User: The target is a DUF1652 domain-containing protein from the Pseudomonas syringae group.

Target sequence: MYSKPDLQRVLETAFLPSRCECVIAGETFSVKLFNPESGDIELYVTGMPLSDLASSRSIAHLVLSLREQRDLMAKMELSMRRLA

Starting nanobody, numbered sequentially like the target: EVQLLESGGGLVQAGDSLRLSCAASGRRSIAPIWGWFRQAPGKEREFVAAINLLTRNTYYADSVKGRFTISRDNAKNTVYLQMNSLKPEDTAIYYCAASLAVNLEYIDDEDYYDYWGQGTQVTVSS

Predicted complex (target, then binder):
């Protein structure tokens, strides 16, 4: 079981080069990912159950899922530019 | 900023189907969560359906499960609400909404949606 400061450190380094703001509040947490150059939000997920952070395995699964979601957001934004 | 425009509303008879569309335009911001809400005369606005475009998960109010389907056109920035087996109690103004955050805890809460369309009227006669 990680401490809250340790969980924040793990999450904040898991998404480089994206900058990560992680907030743990009560029984849920949030992750906000930013492009380090432009400052634009790449992904923002709230209301995730704290149980997703209960073990190294669950944290790894969460990180992979959020990276996939970040990549899909980027692909969708690129598609929107081409349609314009 | 995302600008939302609903279309496809109208007057139909009970048992009929309608498909509502919600198109997004504006700057190149994209919203991962799209939802539909409705407001009947004299009632508060209520949740109907939502889709998470990143996971493709869908969510429905109990009153519409099995009759309504939310979906997305991958080629366009458009979300649909297919409404089958319509009932007079489905009569309402239907609003499209979008959220820039994936709010897993409050997917059915209108206060957590950032952008709203102007609404389209659906009237179901008996």
């Amino acid at each position: 079981m990680y401490s809250k400061p340790d969980l924040q450190r793990v999450l904040e380094t898991a998404f480089l080069p994206s900058r990560c703001e992680c907030v743990i509040a009560g029984e849920t947490f949030s992750v906000k990912l930013f492009n380090p150059e432009s400052g634009d939000i790449e992904l923002y997920v709230t209301g995730m159950p704290l149980s997703d952070l209960a073990s190294s395995r669950s944290i790894a699964h969460l990180v992979l899922s959020l990276r996939e979601q970040r990549d899909l957001m980027a692909k969708m934004e690129l598609s929107m530019r081409r349609l314009a | 900023e995302v600008q939302l425009l609903e279309s496809g509303g109208g007057l139909v008879q009970a048992g009929d189907s309608l498909r509502l569309s919600c198109a997004a335009s504006g700057r190149r911001s994209i919203a991962p969560i799209w939802g539909w809400f409705r407001q009947a005369p004299g009632k508060e606005r209520e949740f109907v359906a939502a889709i998470n475009l990143l996971t493709r998960n869908t969510y429905y109010a109990d009153s519409v499960k099995g009759r309504f389907t939310i979906s997305r056109d991958n080629a366009k920035n458009t979300v649909y609400l297919q409404m089958n087996s319509l009932k007079p109690e489905d009569t309402a103004i239907y609003y499209c909404a979008a959220s820039l955050a994936v709010n897993l805890e409050y997917i059915d809460d209108e206060d957590y949606y950032d952008y709203w369309g102007q609404g389209t009227q659906v009237t179901v006669s008996s």

Model: All the structures and binding effects discussed here are computed, and none is measured.

User: What happens to binding when the nanobody carries I30V/T55S?

Model: Binding is predicted to improve. In CDR1, Ile30 lies against the target's helical Met73, Met76, Glu77 and Met80, and the smaller Val30 keeps all but Met73. In CDR2, Thr55 only grazes target Gln69, and Ser55 makes no lasting contact. In CDR3, Asn103 settles against target Thr46, while Leu104 loses its hold on Val45 and Thr46. These contacts don't explain the gain, but the variant becomes the baseline.

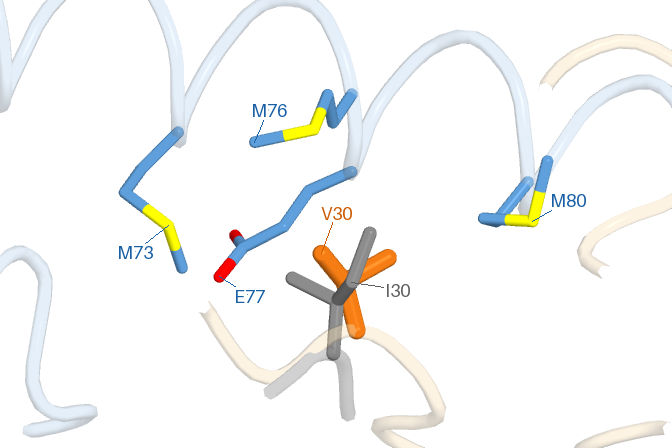
I30V beside target Met73, Met76, Glu77 and Met80, with the old side chain gray, the new one orange and target residues blue. Dashes in these pictures mark polar contacts in a single prediction; only those that persist from model to model count as bonds in the text.

User: Is binding preserved in the I33T/L100D/L104Y variant?

Model: Preserved and improved, the predictions say. Where Leu104 has no stable contact, Tyr104 rests against target Val45 and Met48, forms a backbone hydrogen bond with Thr46 and hydrogen-bonds to Gln69. Its ring suits the hydrophobic strand residues, and its hydroxyl can reach a polar partner on the helix. The binder's Glu105 and Tyr106 also gain hydrogen bonds, to target Gly47 and Thr28 respectively, though Asn103 loses its packing against Thr46.

Binder residue 33 stays off the target, and residue 100 still just brushes target Tyr44. Tyrosine is a plausible contributor, but it isn't tested alone. All three mutations are carried forward.

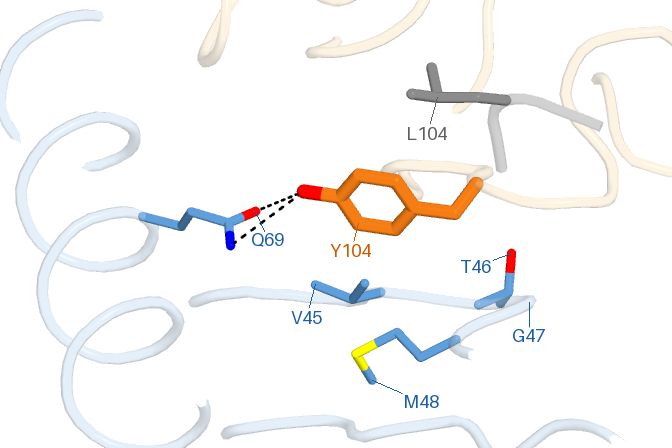
L104Y with target Val45, Thr46, Gly47, Met48 and Gln69.

User: Would V102R be a gain or a loss?

Model: A large predicted loss. Val102 in CDR3 pairs its backbone with target Tyr44 and Thr46 and leans on Val45. Arg102 keeps those contacts, while binder Tyr104 gains contact with target Gly47 and Glu105 loses its backbone bond there. That seems too little to explain the drop. Perhaps a long, charged side chain is poorly accommodated where compact valine favours strand pairing. Val102 stays.

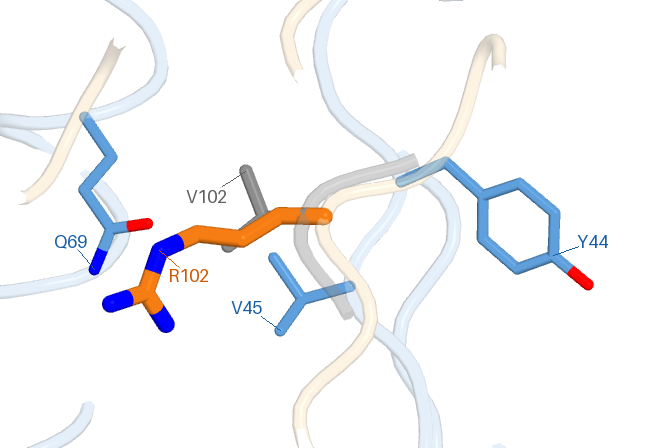
V102R with target Tyr44, Val45 and Gln69.

User: Is L53M/L54F a neutral change?

Model: No, it's predicted to be highly detrimental. These CDR2 leucines face the target's helical surface, Leu53 touching Met76 and Leu54 touching Gln69, Leu72, Met73 and Met76. The variant can't be placed reliably on the target, so its contacts are unknown. Both replacements are hydrophobic, which suggests that shape matters too. Neither is kept.

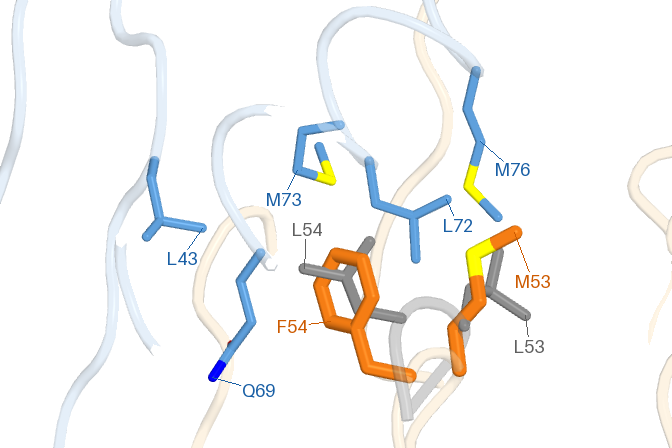
L53M/L54F with target Leu43, Gln69, Leu72, Met73 and Met76.

User: Is the L54W variant predicted to bind more strongly?

Model: No, it appears to bind far more weakly, and no dependable binding arrangement emerges. This single mutation shows that position 54 is sensitive in its own right. Tryptophan's broad, rigid rings may not fit where leucine nestles among target Gln69, Leu72, Met73 and Met76. The baseline stands.

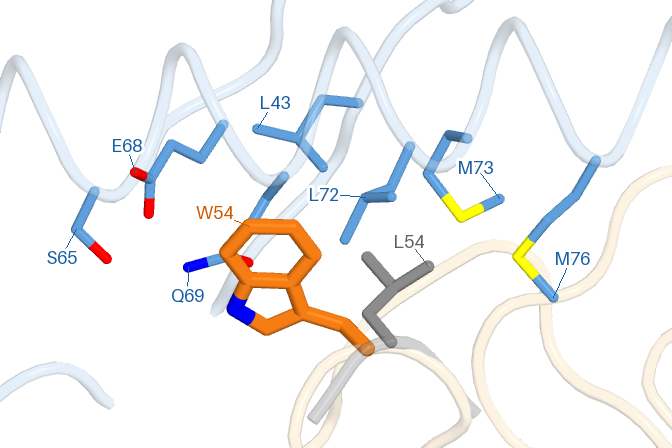
L54W with nearby target residues, including Gln69, Leu72, Met73 and Met76.

User: Does T33I/L54I/E105G favour binding or disfavour it?

Model: It strongly disfavours predicted binding, and the nanobody shifts on the target. Ile54 keeps Gln69 and Met73 but loses Leu72 and Met76. Glu105 touches target Thr28 and Gly47, with a backbone bond to the latter, whereas Gly105 holds neither. The binder's Asn103 and Tyr106 also lose their hydrogen bonds, and residue 33 remains out of contact. Glycine's flexibility may loosen CDR3, but the three effects can't be separated. The variant is dropped.

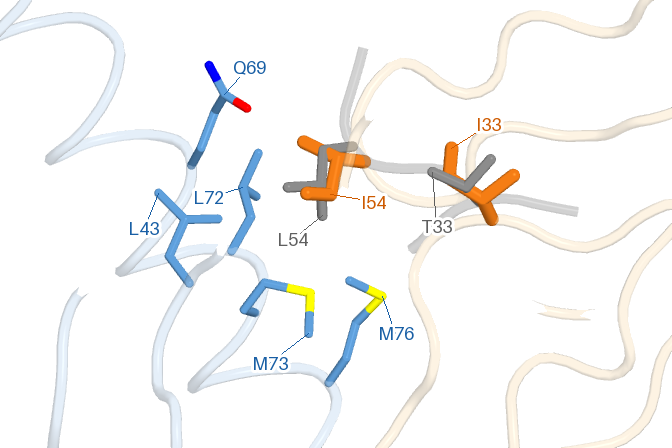
T33I/L54I with target Leu43, Gln69, Leu72, Met73 and Met76.

User: What happens to binding with L54V/A101F/V102H?

Model: Predicted binding deteriorates sharply, leaving no trustworthy placement. Valine shortens the side chain facing the target helix, phenylalanine adds bulk where Ala101 meets target Tyr44, and histidine puts a polar ring where Val102 meets Val45. Any of these could be responsible, and none is retained.

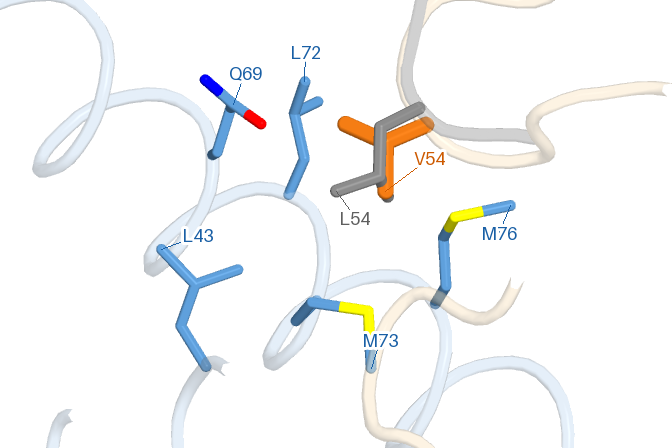
L54V, with the variant laid onto the baseline's pose, near target Leu43, Gln69, Leu72, Met73 and Met76.

User: Is binding preserved in the L54I/I107P variant?

Model: Yes, and it's predicted to improve. Ile54 holds target Gln69, Leu72 and Met73, giving up Met76. Neither isoleucine nor proline at binder position 107 has a steady contact. Tyr104 loses target Met48, and Glu105 and Tyr106 lose their hydrogen bonds to Gly47 and Thr28, so the contacts don't account for the gain. Proline might stiffen CDR3 in a useful shape.

Isoleucine is evidently acceptable at 54 in this setting, which hints that the earlier loss with T33I/L54I/E105G involves the other mutations. This is the new baseline.

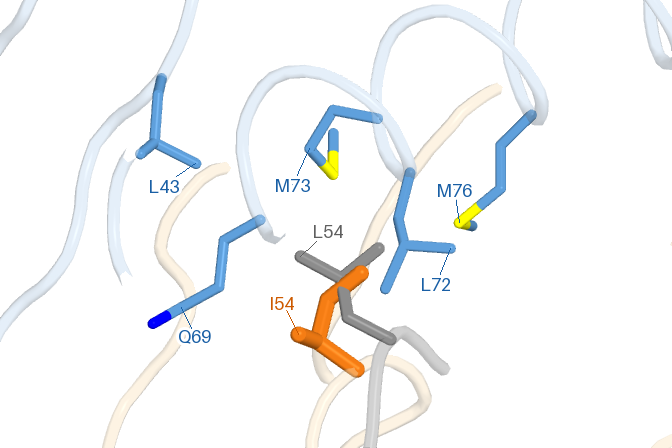
L54I with target Leu43, Gln69, Leu72, Met73 and Met76.

User: Would N103Y/Y104L be a gain or a loss?

Model: A large loss in the predictions, with no reliable model of the complex. Asn103 hydrogen-bonds to target Thr46, and tyrosine is much bulkier. Leucine at 104 lacks both the ring and the hydroxyl with which Tyr104 spans target Val45 and Gln69. Either substitution could unsettle this stretch of CDR3, and both are discarded.

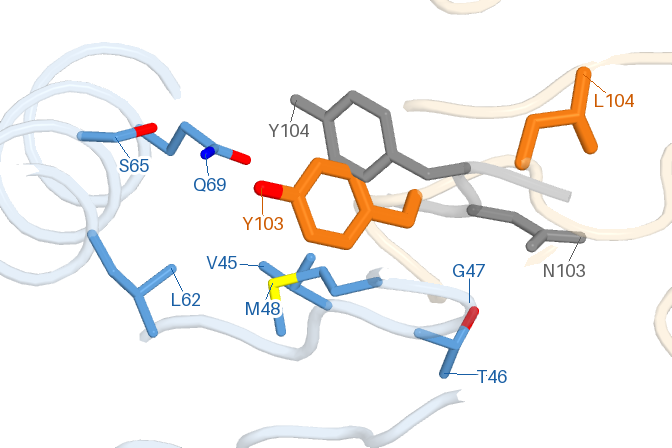
N103Y/Y104L, laid onto the baseline's pose, near target residues including Val45, Thr46, Met48 and Gln69.

User: Is E105Y neutral for binding?

Model: No, it's computed to be very detrimental. Glu105 touches only target Gly47, while Tyr105 spreads over Thr28, Gly47, Met48 and Pro49. The wider contact doesn't explain the loss, and it shows that covering more surface needn't improve a design. Glu105 remains.

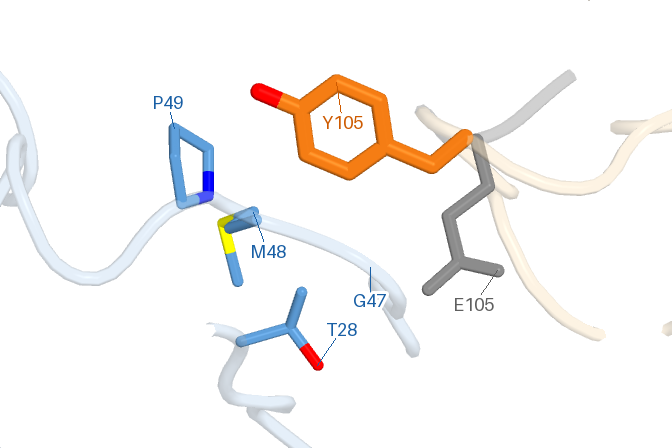
E105Y with target Thr28, Gly47, Met48 and Pro49.

User: Is the L53F/Y104F variant predicted to bind more strongly?

Model: No, it appears much weaker, and its position on the target is uncertain. Phe104 lacks the hydroxyl that can bond to target Gln69, and Phe53 puts a ring where leucine meets target Met76. Lost hydrogen bonding and crowding are both plausible causes, but neither is isolated. The baseline is unchanged.

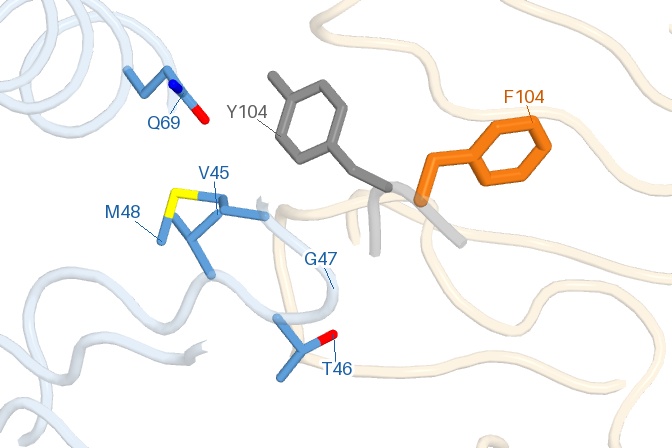
Y104F, with the variant laid onto the baseline's pose, near target Val45, Thr46, Gly47, Met48 and Gln69.

User: Does S55G/E105G/Y112V favour binding or disfavour it?

Model: It disfavours it heavily, according to the predictions. Gly105 only skims target Thr46 and Gly47, and binder positions 55 and 112 have no stable contact before or after. Along the helix, binder Leu53 picks up Leu72 and Met73 as Ile54 loses them, and Val30 loses Glu77. The glycines may make both loops too flexible. The variant isn't kept.

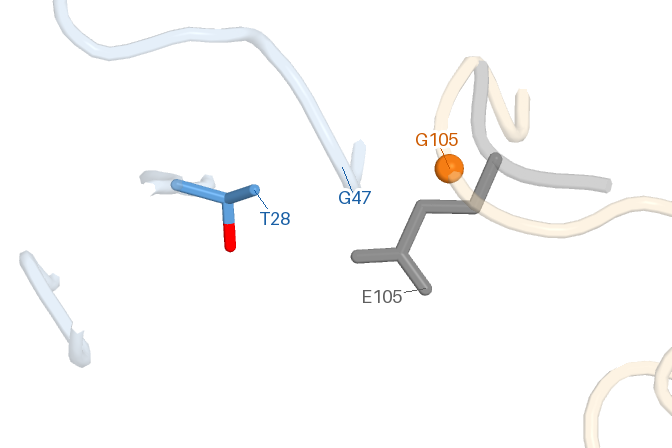
E105G with target Thr28 and Gly47.

User: What happens to binding with S55R?

Model: It's predicted to improve. Like Ser55, Arg55 makes no persistent contact, and the only addition is that binder Tyr104 regains target Met48. The benefit belongs to this one mutation, but its mechanism is unclear. It could involve loop shape or longer-range electrostatics. Arg55 joins the baseline.

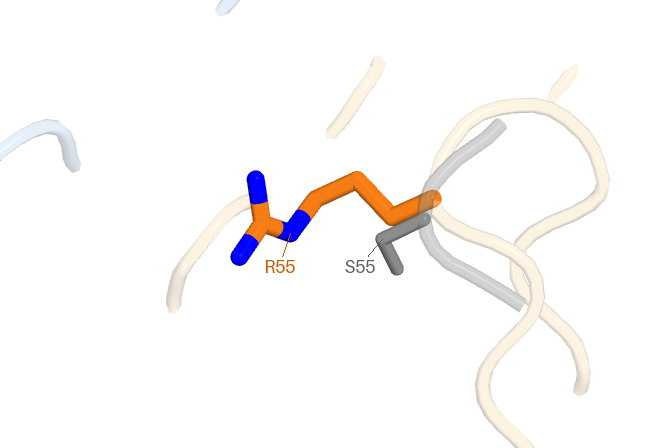
S55R, with no target residue close enough to be drawn.

User: With Arg55 in place, is binding preserved in the E105Y variant?

Model: No, predicted binding is greatly reduced again. Tyr105 trades glutamate's contact with target Gly47 for Met48 and Pro49, and binder Ile54 gains Met76. In both single-mutation variants the ring lies toward Met48 and Pro49, possibly an unfavourable placement. Glu105 is retained.

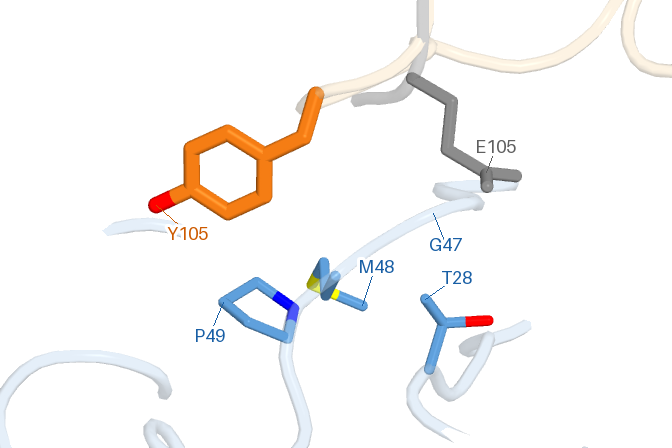
E105Y with target Thr28, Gly47, Met48 and Pro49.

User: Would N103S/E105Y/D111S be a gain or a loss?

Model: Neither, as predicted binding is about level. Ser103 preserves asparagine's hydrogen bond to target Thr46, and binder residue 111 stays clear of the target. Tyr105 now hydrogen-bonds to target Thr28 and lies against Thr28, Thr46 and Gly47, rather than Met48 and Pro49. The accompanying mutations may allow a more suitable ring position, so tyrosine's cost seems to depend on context. The baseline stays.

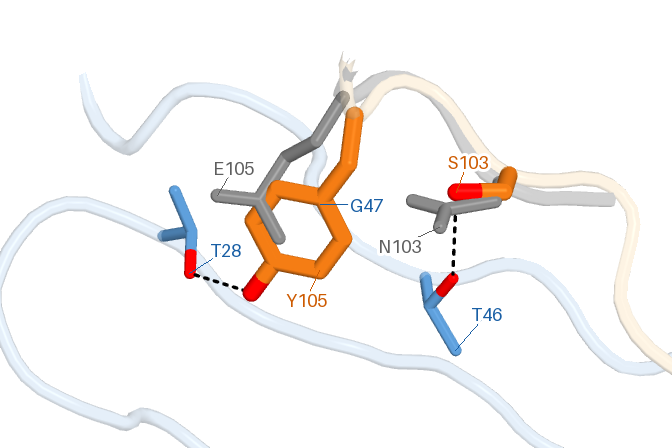
N103S/E105Y with target Thr28, Thr46 and Gly47.

User: Is N57S/N103S/E105G a neutral change?

Model: No, it's predicted to be detrimental. Ser103 loses the hydrogen bond and only brushes target Thr46, Gly105 lets go of Gly47, and binder residue 57 makes no steady contact either way. Since serine keeps that bond in the Tyr105 variant, glycine may be loosening the loop, though its effect isn't isolated. These mutations are left out.

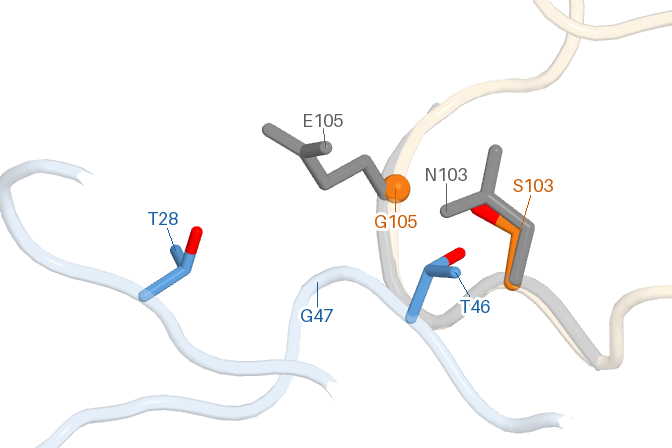
N103S/E105G with target Thr28, Thr46 and Gly47.

User: Which design is best overall, and what does this target want?

Model: The best carries I30V/I33T/L54I/T55R/L100D/L104Y/I107P. It's predicted to bind far better than the starting nanobody, with a confidently modelled interface.

Final sequence: EVQLLESGGGLVQAGDSLRLSCAASGRRSVAPTWGWFRQAPGKEREFVAAINLIRRNTYYADSVKGRFTISRDNAKNTVYLQMNSLKPEDTAIYYCAASDAVNYEYPDDEDYYDYWGQGTQVTVSS

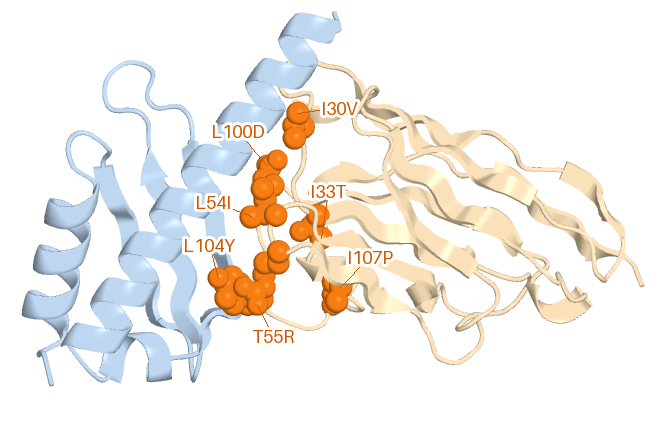
The final complex, with the target pale blue, the binder pale orange and side chains that differ from the start as orange spheres.

The predictions favour a binder that holds two surfaces. On the target's helical face, from Gln69 to Met80, they favour modest hydrophobic side chains: Val30, Pro32, Leu53 and isoleucine or leucine at 54, with framework Asn77 against Met80.

Along the target strand from Tyr44 to Met48, they favour backbone pairing by CDR3, with small Ala101, compact Val102, a small hydrogen-bonding residue at 103, Tyr104 bridging to Gln69, and Glu105 against Gly47. Arg55 helps without direct contact.

They argue against tryptophan at 54, arginine at 102 and tyrosine alone at 105. Combinations with an aromatic residue at 53 or 54, a replacement for Tyr104, or glycine at 105 also fare poorly, although the individual causes there are less certain.